# Side-chain swaps in a minibinder against an Asgard Ssb-like protein

A tryptophan stands out on a strand of the target, its broad indole ring flanked in sequence by a glutamate and a glutamine. It belongs to a single-stranded DNA binding protein from the Asgard group, one containing an Ssb-like OB fold domain.

Target sequence: MLERFPYLKISDVEIGEDVPELAVRVMKVGHPRIIRTRTGKKTQLTEVLLGDETGTTILTLWGFREAEDLAAGKIIKITDGWAKEWQGKMQLTLGRSGKMEEVPDDGTIPSTREIIEENKEDKHIK

Starting minibinder, 70 residues: DDDDEEIAESIADWLIFRIETGFIDREYFAGLSEDEMREYARAYAEFFGDDLDVDIFERAFRRIWRELRA

Predicted structure:
């Protein structure tokens, strides 16, 4: 009988390392943005605010992915993601091998409102 | 009239998203000198890891930076 590894929490993710499995609530989906590379190719950038009971982060999506698969309130699982740092904050990308998929909300991750309230208290304490 | 202005506007809207979500501190960004703002924009483009057009990033960041300082 195989046991599932528990998902990481945002605070457990180590910068500069792979993110094997992370389950998070989608808190806000940015509108897709068009940008241009130095070679002249156009690509699409979409950013998504994610959260759990330990914090929030931003997931950066490249390419012409549709935001229709993401919506505020959903739970997603990120597999084989990559963690980067910006100004002391961890941020995520899928990289070459990462995937994301919606998973059922089993109640283990707080609501968006609860996450926002917990983040306010953490900032206030600091 | 060219694609440069549309792309710069798209980047500026993306920067606003980051400011609104708190991942870029509004007062920190508005408090940068012009040289610091240009380096910030360049570092941001490089953070994404692709060979992005840094000049368009600087144009977009400068527009928002000026607006926040007005």
């Amino acid at each position: 009988m195989l046991e599932r590894f528990p998902y990481l929490k945002i605070s457990d993710v180590e910068i500069g390392e792979d993110v094997p499995e992370l389950a998070v609530r989608v808190m806000k989906v940015g509108h897709p943005r068009i940008i241009r590379t130095r070679t002249g190719k156009k690509t699409q950038l979409t950013e998504v605010l994610l959260g759990d009971e330990t914090g929030t982060t931003i997931l950066t999506l490249w390419g012409f992915r549709e935001a229709e698969d993401l919506a505020a309130g959903k739970i997603i699982k990120i597999t084989d993601g990559w963690a980067k740092e910006w100004q002391g904050k961890m941020q995520l990308t899928l990289g070459r091998s990462g995937k994301m998929e919606e998973v059922p909300d089993d109640g283990t991750i707080p609501s968006t409102r609860e996450i926002i309230e917990e983040n306010k208290e953490d900032k206030h304490i600091k | 009239d060219d694609d440069d202005e549309e792309i710069a506007e798209s980047i500026a809207d993306w920067l606003i998203f980051r400011i609104e979500t708190g991942f870029i501190d509004r007062e920190y960004f508005a408090g940068l000198s012009e040289d610091e703002m240009r380096e910030y924009a360049r570092a941001y483009a490089e953070f994404f890891g692709d060979d992005l057009d840094v000049d368009i990033f600087e144009r977009a960041f400068r527009r928002i930076w000026r607006e926040l300082r007005a």

Every structure and outcome described here was computed, and none was measured in an experiment. Each candidate carried one or two swaps in the binder and was compared with the template, the best design up to that point.

## F23V/L52E

Two binder loop residues were changed, Phe23 to a smaller valine and Leu52 to a charged glutamate. Neither had assignable contacts, because the starting design could not be placed reliably on the target. The pair was computed to be unfavorable. The candidate also lacked a dependable binding mode, so no contact explained the result.

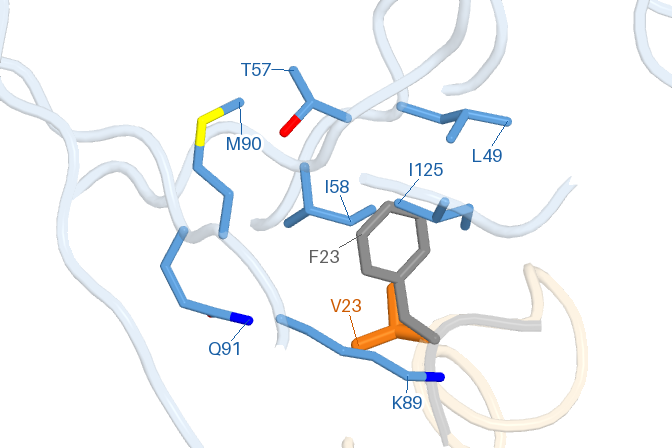
The F23V swap near target Thr57, Ile58 and Lys89, with the old side chain in gray, the new one in orange and target residues in blue. Here and below, any dashes link polar atoms that lie close in one sampled model; the text goes by what most predictions agree on, which may be fewer bonds.

## A43D/D51E

Binder Ala43 in helix 3 became aspartate, and loop residue Asp51 became the longer glutamate, again with no known contacts to begin with. The result was a predicted loss, and the binder's position stayed uncertain. Aspartate suits helices less well than alanine, which may have contributed.

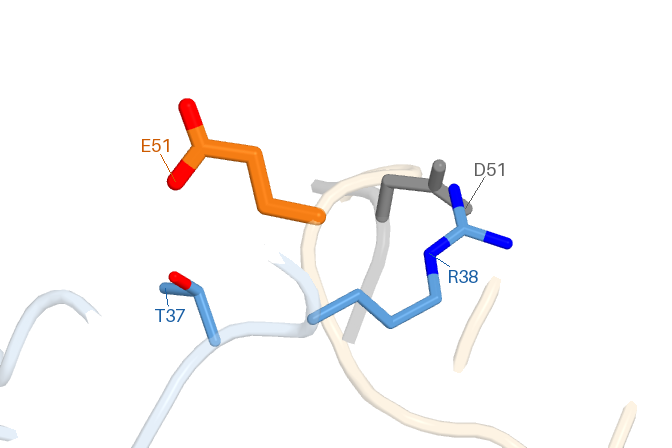
The D51E swap beside target Thr37 and Arg38.

## I7L

In helix 1 of the still unplaced binder, Ile7 gave way to its isomer leucine. This swap was expected to hurt. Moving the side-chain branch produced no trustworthy complex, leaving the cause unknown.

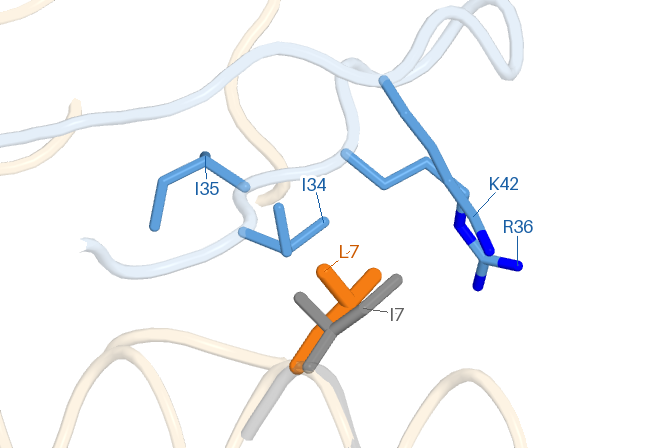
The I7L swap with target Ile34, Ile35 and Arg36.

## Y40I

Binder Tyr40 in helix 3, whose partners were undefined, traded its phenol ring for the branched side chain of isoleucine. The change was computed to be unfavorable, and there was no reliable interface from which to infer why.

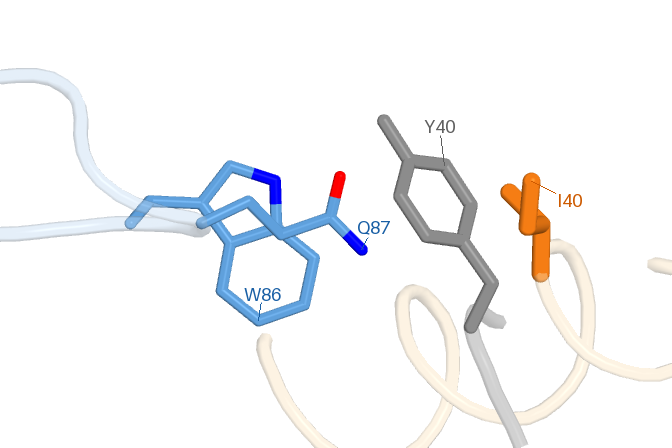
The Y40I swap near target Trp86 and Gln87.

## Y28F

This swap removed the hydroxyl from binder Tyr28 in helix 2, another residue without established contacts. A predicted loss followed. The binding mode remained unresolved, and the starting design was still the template.

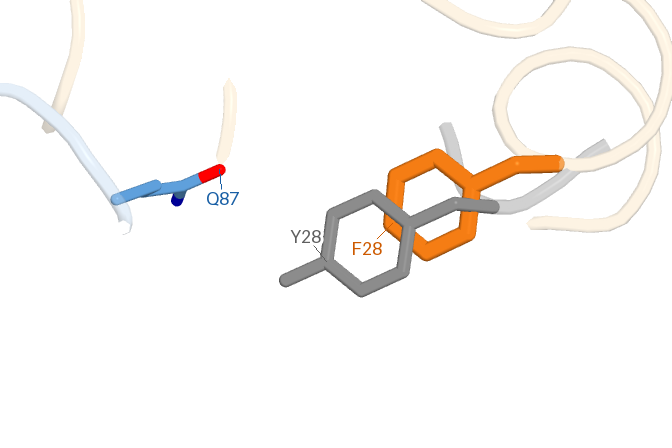
The Y28F swap beside target Gln87.

## S10N

Binder Ser10 in helix 1, with no assignable partner, became asparagine. The predicted gain was large, and the candidate became the template.

The binder now had a well-defined position. Its Asn10 lay against target Arg33 and Ile34 and formed a hydrogen bond to the Ile34 backbone. An amide reaches farther than a serine hydroxyl, and a bond to the relatively rigid backbone of a strand plausibly helped fix helix 1 in place.

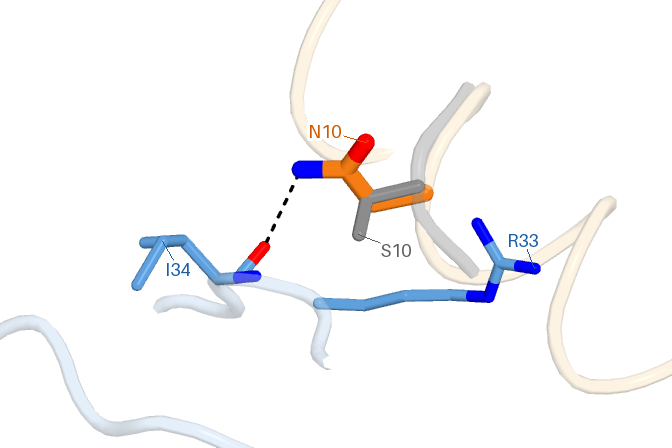
The S10N swap with target Arg33 and Ile34.

## F17N/L52Q

Two hydrophobic binder residues became amides. Phe17 in helix 1 had rested on target Lys28, Gly30 and Glu47, while Leu52 had only grazed target Ile35, Thr37, Arg38 and Trp62. The pair was computed to be strongly unfavorable.

The binder could no longer be placed with confidence. Loss of the more closely packed phenyl ring was the likelier cause, although this candidate could not separate the swaps.

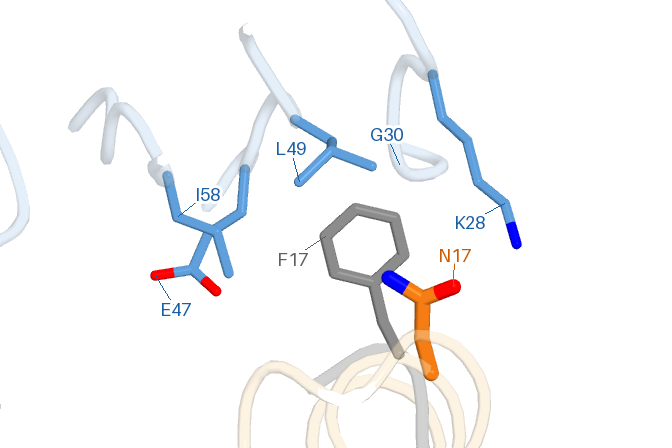
The F17N variant laid onto the template's pose, near target Lys28, Gly30 and Glu47.

## D3E/Y44F

Binder Asp3 in helix 1, which had formed a salt bridge with target Lys42, was lengthened to glutamate. Binder Tyr44 in helix 3, which had leaned on target Trp86, became phenylalanine. Together they were expected to help greatly, and both were carried forward.

Glu3 paired with target Arg36 as well as Lys42, and Phe44 stayed against Trp86, although binder Tyr40 lost its hydrogen bond to target Gln87. The longer acid may have reached the basic patch more easily, or a less polar ring may have suited the indole. Neither swap was tested alone.

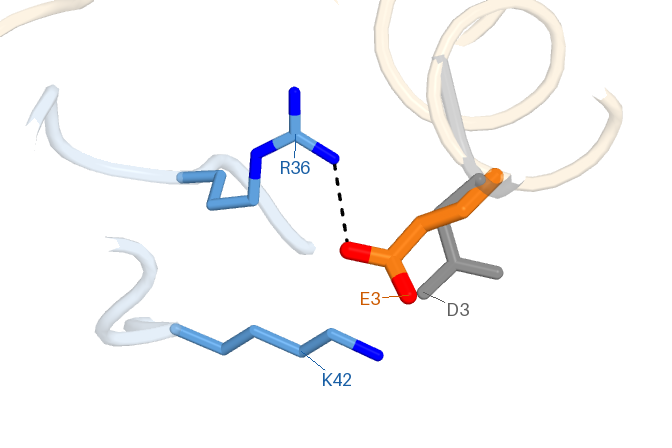
The D3E swap with target Arg36 and Lys42.

## F23Y/D51Y

Tyrosine replaced two binder loop residues. Phe23 had contacted target Thr57, Ile58 and Lys89, and Asp51 had shared a backbone-to-backbone hydrogen bond with target Arg38. The outcome was a predicted loss.

Tyr23 kept the earlier contacts, reached target Met90 and Gln91, and hydrogen-bonded to Thr57 and the Met90 backbone. Tyr51 retained the backbone bond and touched target Thr37. These added contacts did not explain the result, though burying a hydroxyl or removing an acid near arginine could have carried a cost.

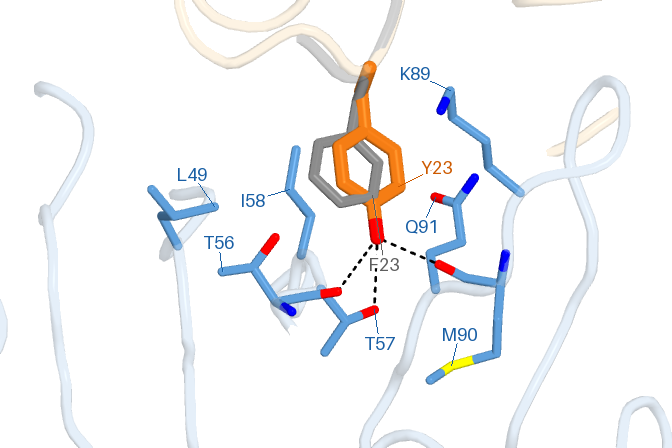
The F23Y swap among target Thr57, Ile58, Lys89, Met90 and Gln91.

## F17I

Binder Phe17, lying across target Lys28, Gly30 and Glu47, was changed alone to isoleucine. This was expected to hurt severely.

Ile17 merely brushed target Arg33. Binder Glu20 lost its salt bridge to target Lys28, and binder Thr21 left target Leu49. New contacts elsewhere, including binder Phe23 with target Trp86, did not compensate. Hydrophobicity alone seemed insufficient: a flat ring can probably cover the surface over a glycine in a way that a short, branched chain cannot.

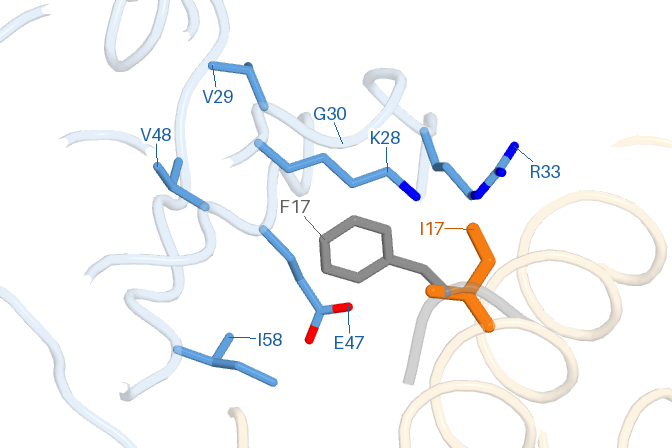
The F17I swap near target Lys28, Gly30, Arg33 and Glu47.

## I7D/F44L

Binder Ile7, which had lain along target Ile34, Ile35 and Arg36, became aspartate, while binder Phe44, against target Trp86, became leucine. A large predicted loss resulted.

Asp7 made a salt bridge with Arg36 but touched neither isoleucine, and binder Glu3 lost its bridge to target Lys42. Leu44 still met Trp86. The new charge pair was probably a poor exchange for nonpolar packing, though removing the ring at position 44 may also have mattered.

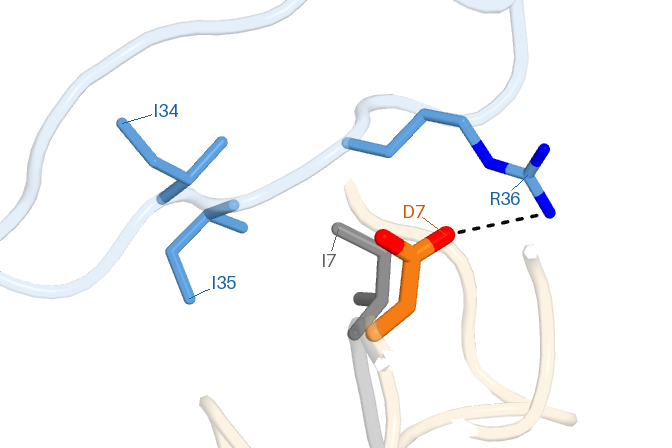
The I7D swap with target Ile34, Ile35 and Arg36.

## F48L

In helix 3, binder Phe48 had pressed against target Thr60 and Trp62. Replacing it with leucine was computed to be favorable, and this candidate became the template.

Leu48 kept the Trp62 contact, and its backbone hydrogen-bonded to target Lys84. Binder Asp53 gained a backbone-to-backbone bond with target Arg36, and binder Phe57 met target Ile35, while binder Asn10 stopped packing against target Ile34. The smaller side chain may have let the following loop and helix settle closer to the target.

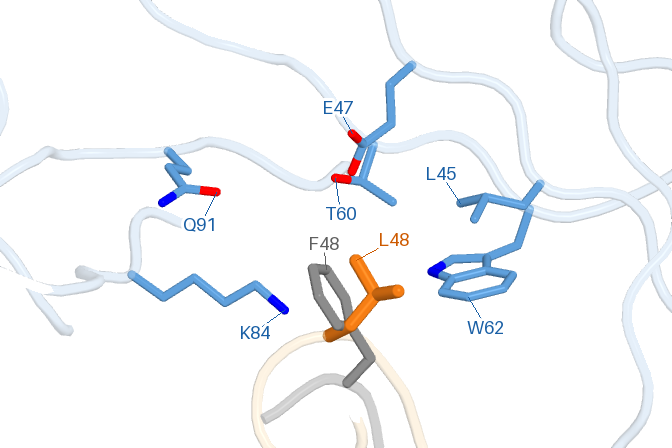
The F48L swap near target Thr60, Trp62 and Lys84.

## G49N

Binder Gly49, a loop residue in glancing contact with target Trp62, became asparagine. Predicted binding was essentially unchanged, so the template was kept.

Asn49 rested on Trp62, while binder Asp51 gained contact with target Thr37 and lost a salt bridge to target Arg38. These changes may have offset one another.

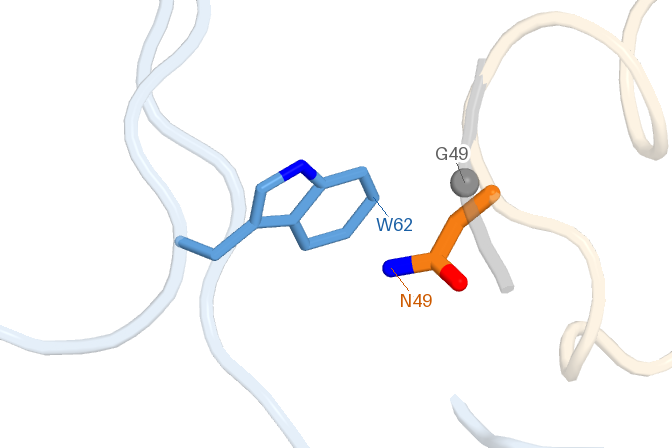
The G49N swap beside target Trp62.

## I7Y/F47W

Two binder side chains were enlarged. Ile7 had touched target Ile34, Ile35 and Arg36, and Phe47 in helix 3 had sat among target Lys84, Glu85, Trp86 and Gln91. The pair was computed to be about neutral and was not adopted.

Tyr7 and Trp47 kept those partners, and Trp47 added a hydrogen bond to the Glu85 backbone. However, binder Glu3 parted from target Lys42, and binder Asn10 from target Arg33. Both sites appeared to have room for larger rings, with no net benefit in combination.

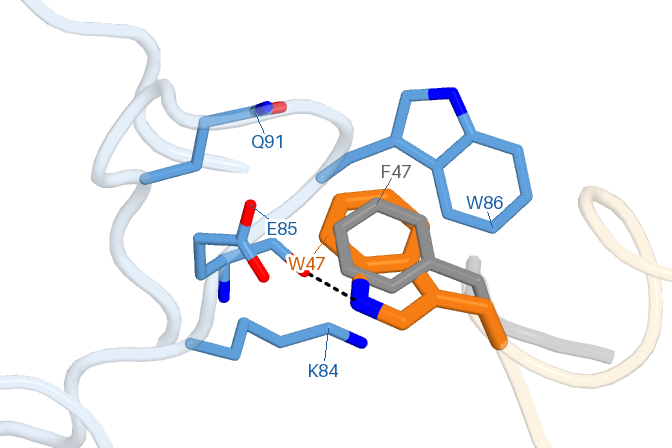
The F47W swap among target Lys84, Glu85, Trp86 and Gln91.

## R18I/T21Y

In helix 1, binder Arg18 had formed a salt bridge with target Glu47, lain against Ile58 and hydrogen-bonded to Gln91. Binder Thr21 had touched target Leu49. Changing them to isoleucine and tyrosine was computed to be highly unfavorable.

Ile18 only packed against Glu47, while Tyr21 kept Leu49 and added a hydrogen bond to target Lys28. Farther away, binder Leu52 lost target Ile35, and binder Asp53 lost its backbone bond to target Arg36. Removing arginine's reach and charge was a plausible cause, but the bulky tyrosine could also have shifted the binder.

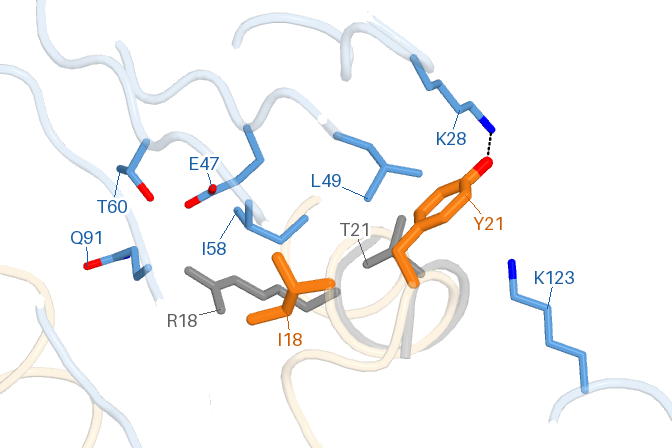
The R18I/T21Y swaps near target Lys28, Glu47, Leu49, Ile58 and Gln91.

## F17R/Y40A

Arginine replaced binder Phe17 over target Lys28, Gly30 and Glu47. Alanine replaced binder Tyr40, which had contacted target Trp86 and Gln87 and hydrogen-bonded to the former. The predicted loss was large, and no reliable binding mode remained.

This agreed with the other swaps at position 17, each of which had removed the ring, although truncating Tyr40 may have added to the damage.

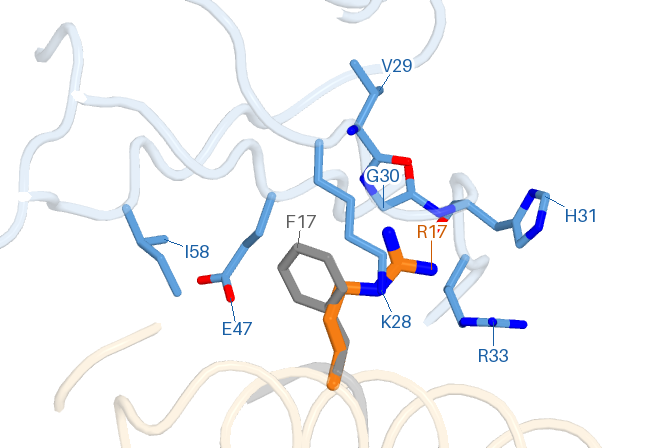
The F17R variant laid onto the template's pose, near target Lys28, Gly30, Arg33 and Glu47.

## E39R

Binder Glu39 in helix 3 had no persistent contact with the target, and arginine reversed its charge. The swap was expected to make little difference, and the template stayed. Arg39 found no lasting partner either, suggesting that this position lay outside the interface.

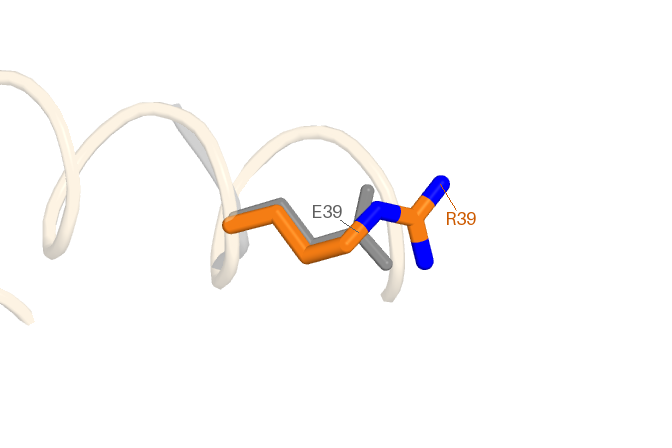
The E39R swap, with no target residue near enough to be drawn.

## Y28N/L52M

Binder Tyr28, which had rested on target Gln87, became asparagine, and binder Leu52, against target Ile35 and Trp62, became methionine. The combination was expected to hurt considerably.

Asn28 had no stable target partner. Met52 kept Ile35 and made a backbone hydrogen bond to target Arg38, but left Trp62. Nearby, binder Asp51 lost its salt bridge to Arg38, and binder Asp53 its backbone bond to target Arg36. Either the missing ring or the rearranged loop could have been responsible.

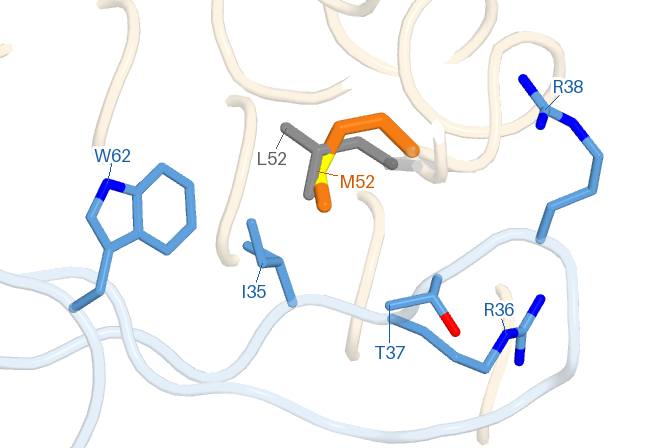
The L52M swap near target Ile35, Arg36, Arg38 and Trp62.

## D3E/S10N/Y44F/F48L

The best design overall carried these four swaps. It had a confidently modelled interface and showed a large predicted gain over the start.

Final sequence: DDEDEEIAENIADWLIFRIETGFIDREYFAGLSEDEMREYARAFAEFLGDDLDVDIFERAFRRIWRELRA

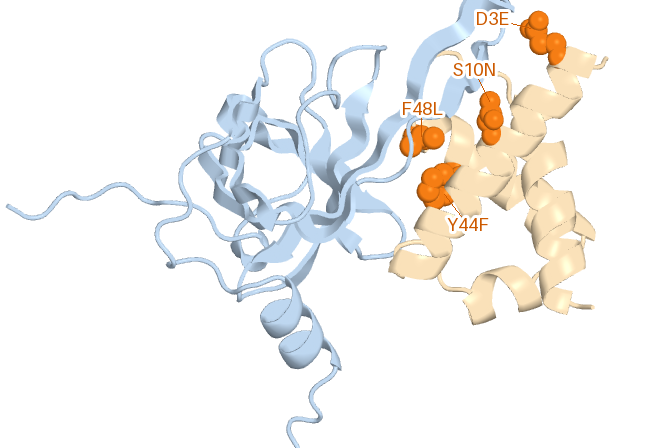
The whole final complex, with the target in pale blue, the binder in pale orange and the side chains that differ from the start as orange spheres.

## What the predictions favor against this target

Along binder helix 1, the predictions favor asparagine at position 10 to bond with the backbone of target Ile34, and phenylalanine at 17 to cover target Lys28, Gly30 and Glu47. Single swaps supported both. Paired swaps suggested, less firmly, glutamate at 3 for target Arg36 and Lys42, a large, mostly nonpolar residue at 7 for target Ile34 and Ile35, and arginine at 18 for target Glu47.

Around target Trp86, the favored design places aromatic rings at binder positions 40, 44 and 47, whereas leucine is preferred to phenylalanine at 48, beside target Trp62. Binder Phe23 covers target Thr57 and Ile58, and binder Tyr28 meets target Gln87. The binder's Asp51, Leu52 and Asp53 offer acids and backbone bonds to target Arg36 and Arg38, with nonpolar packing between them.

The clearest thing to avoid is losing the ring at binder position 17. Candidates that stripped other packed rings, removed Arg18 or put an acid at position 7 were also computed to be unfavorable. Extra contacts alone are a poor guide, since several candidates gained hydrogen bonds with no predicted gain in binding.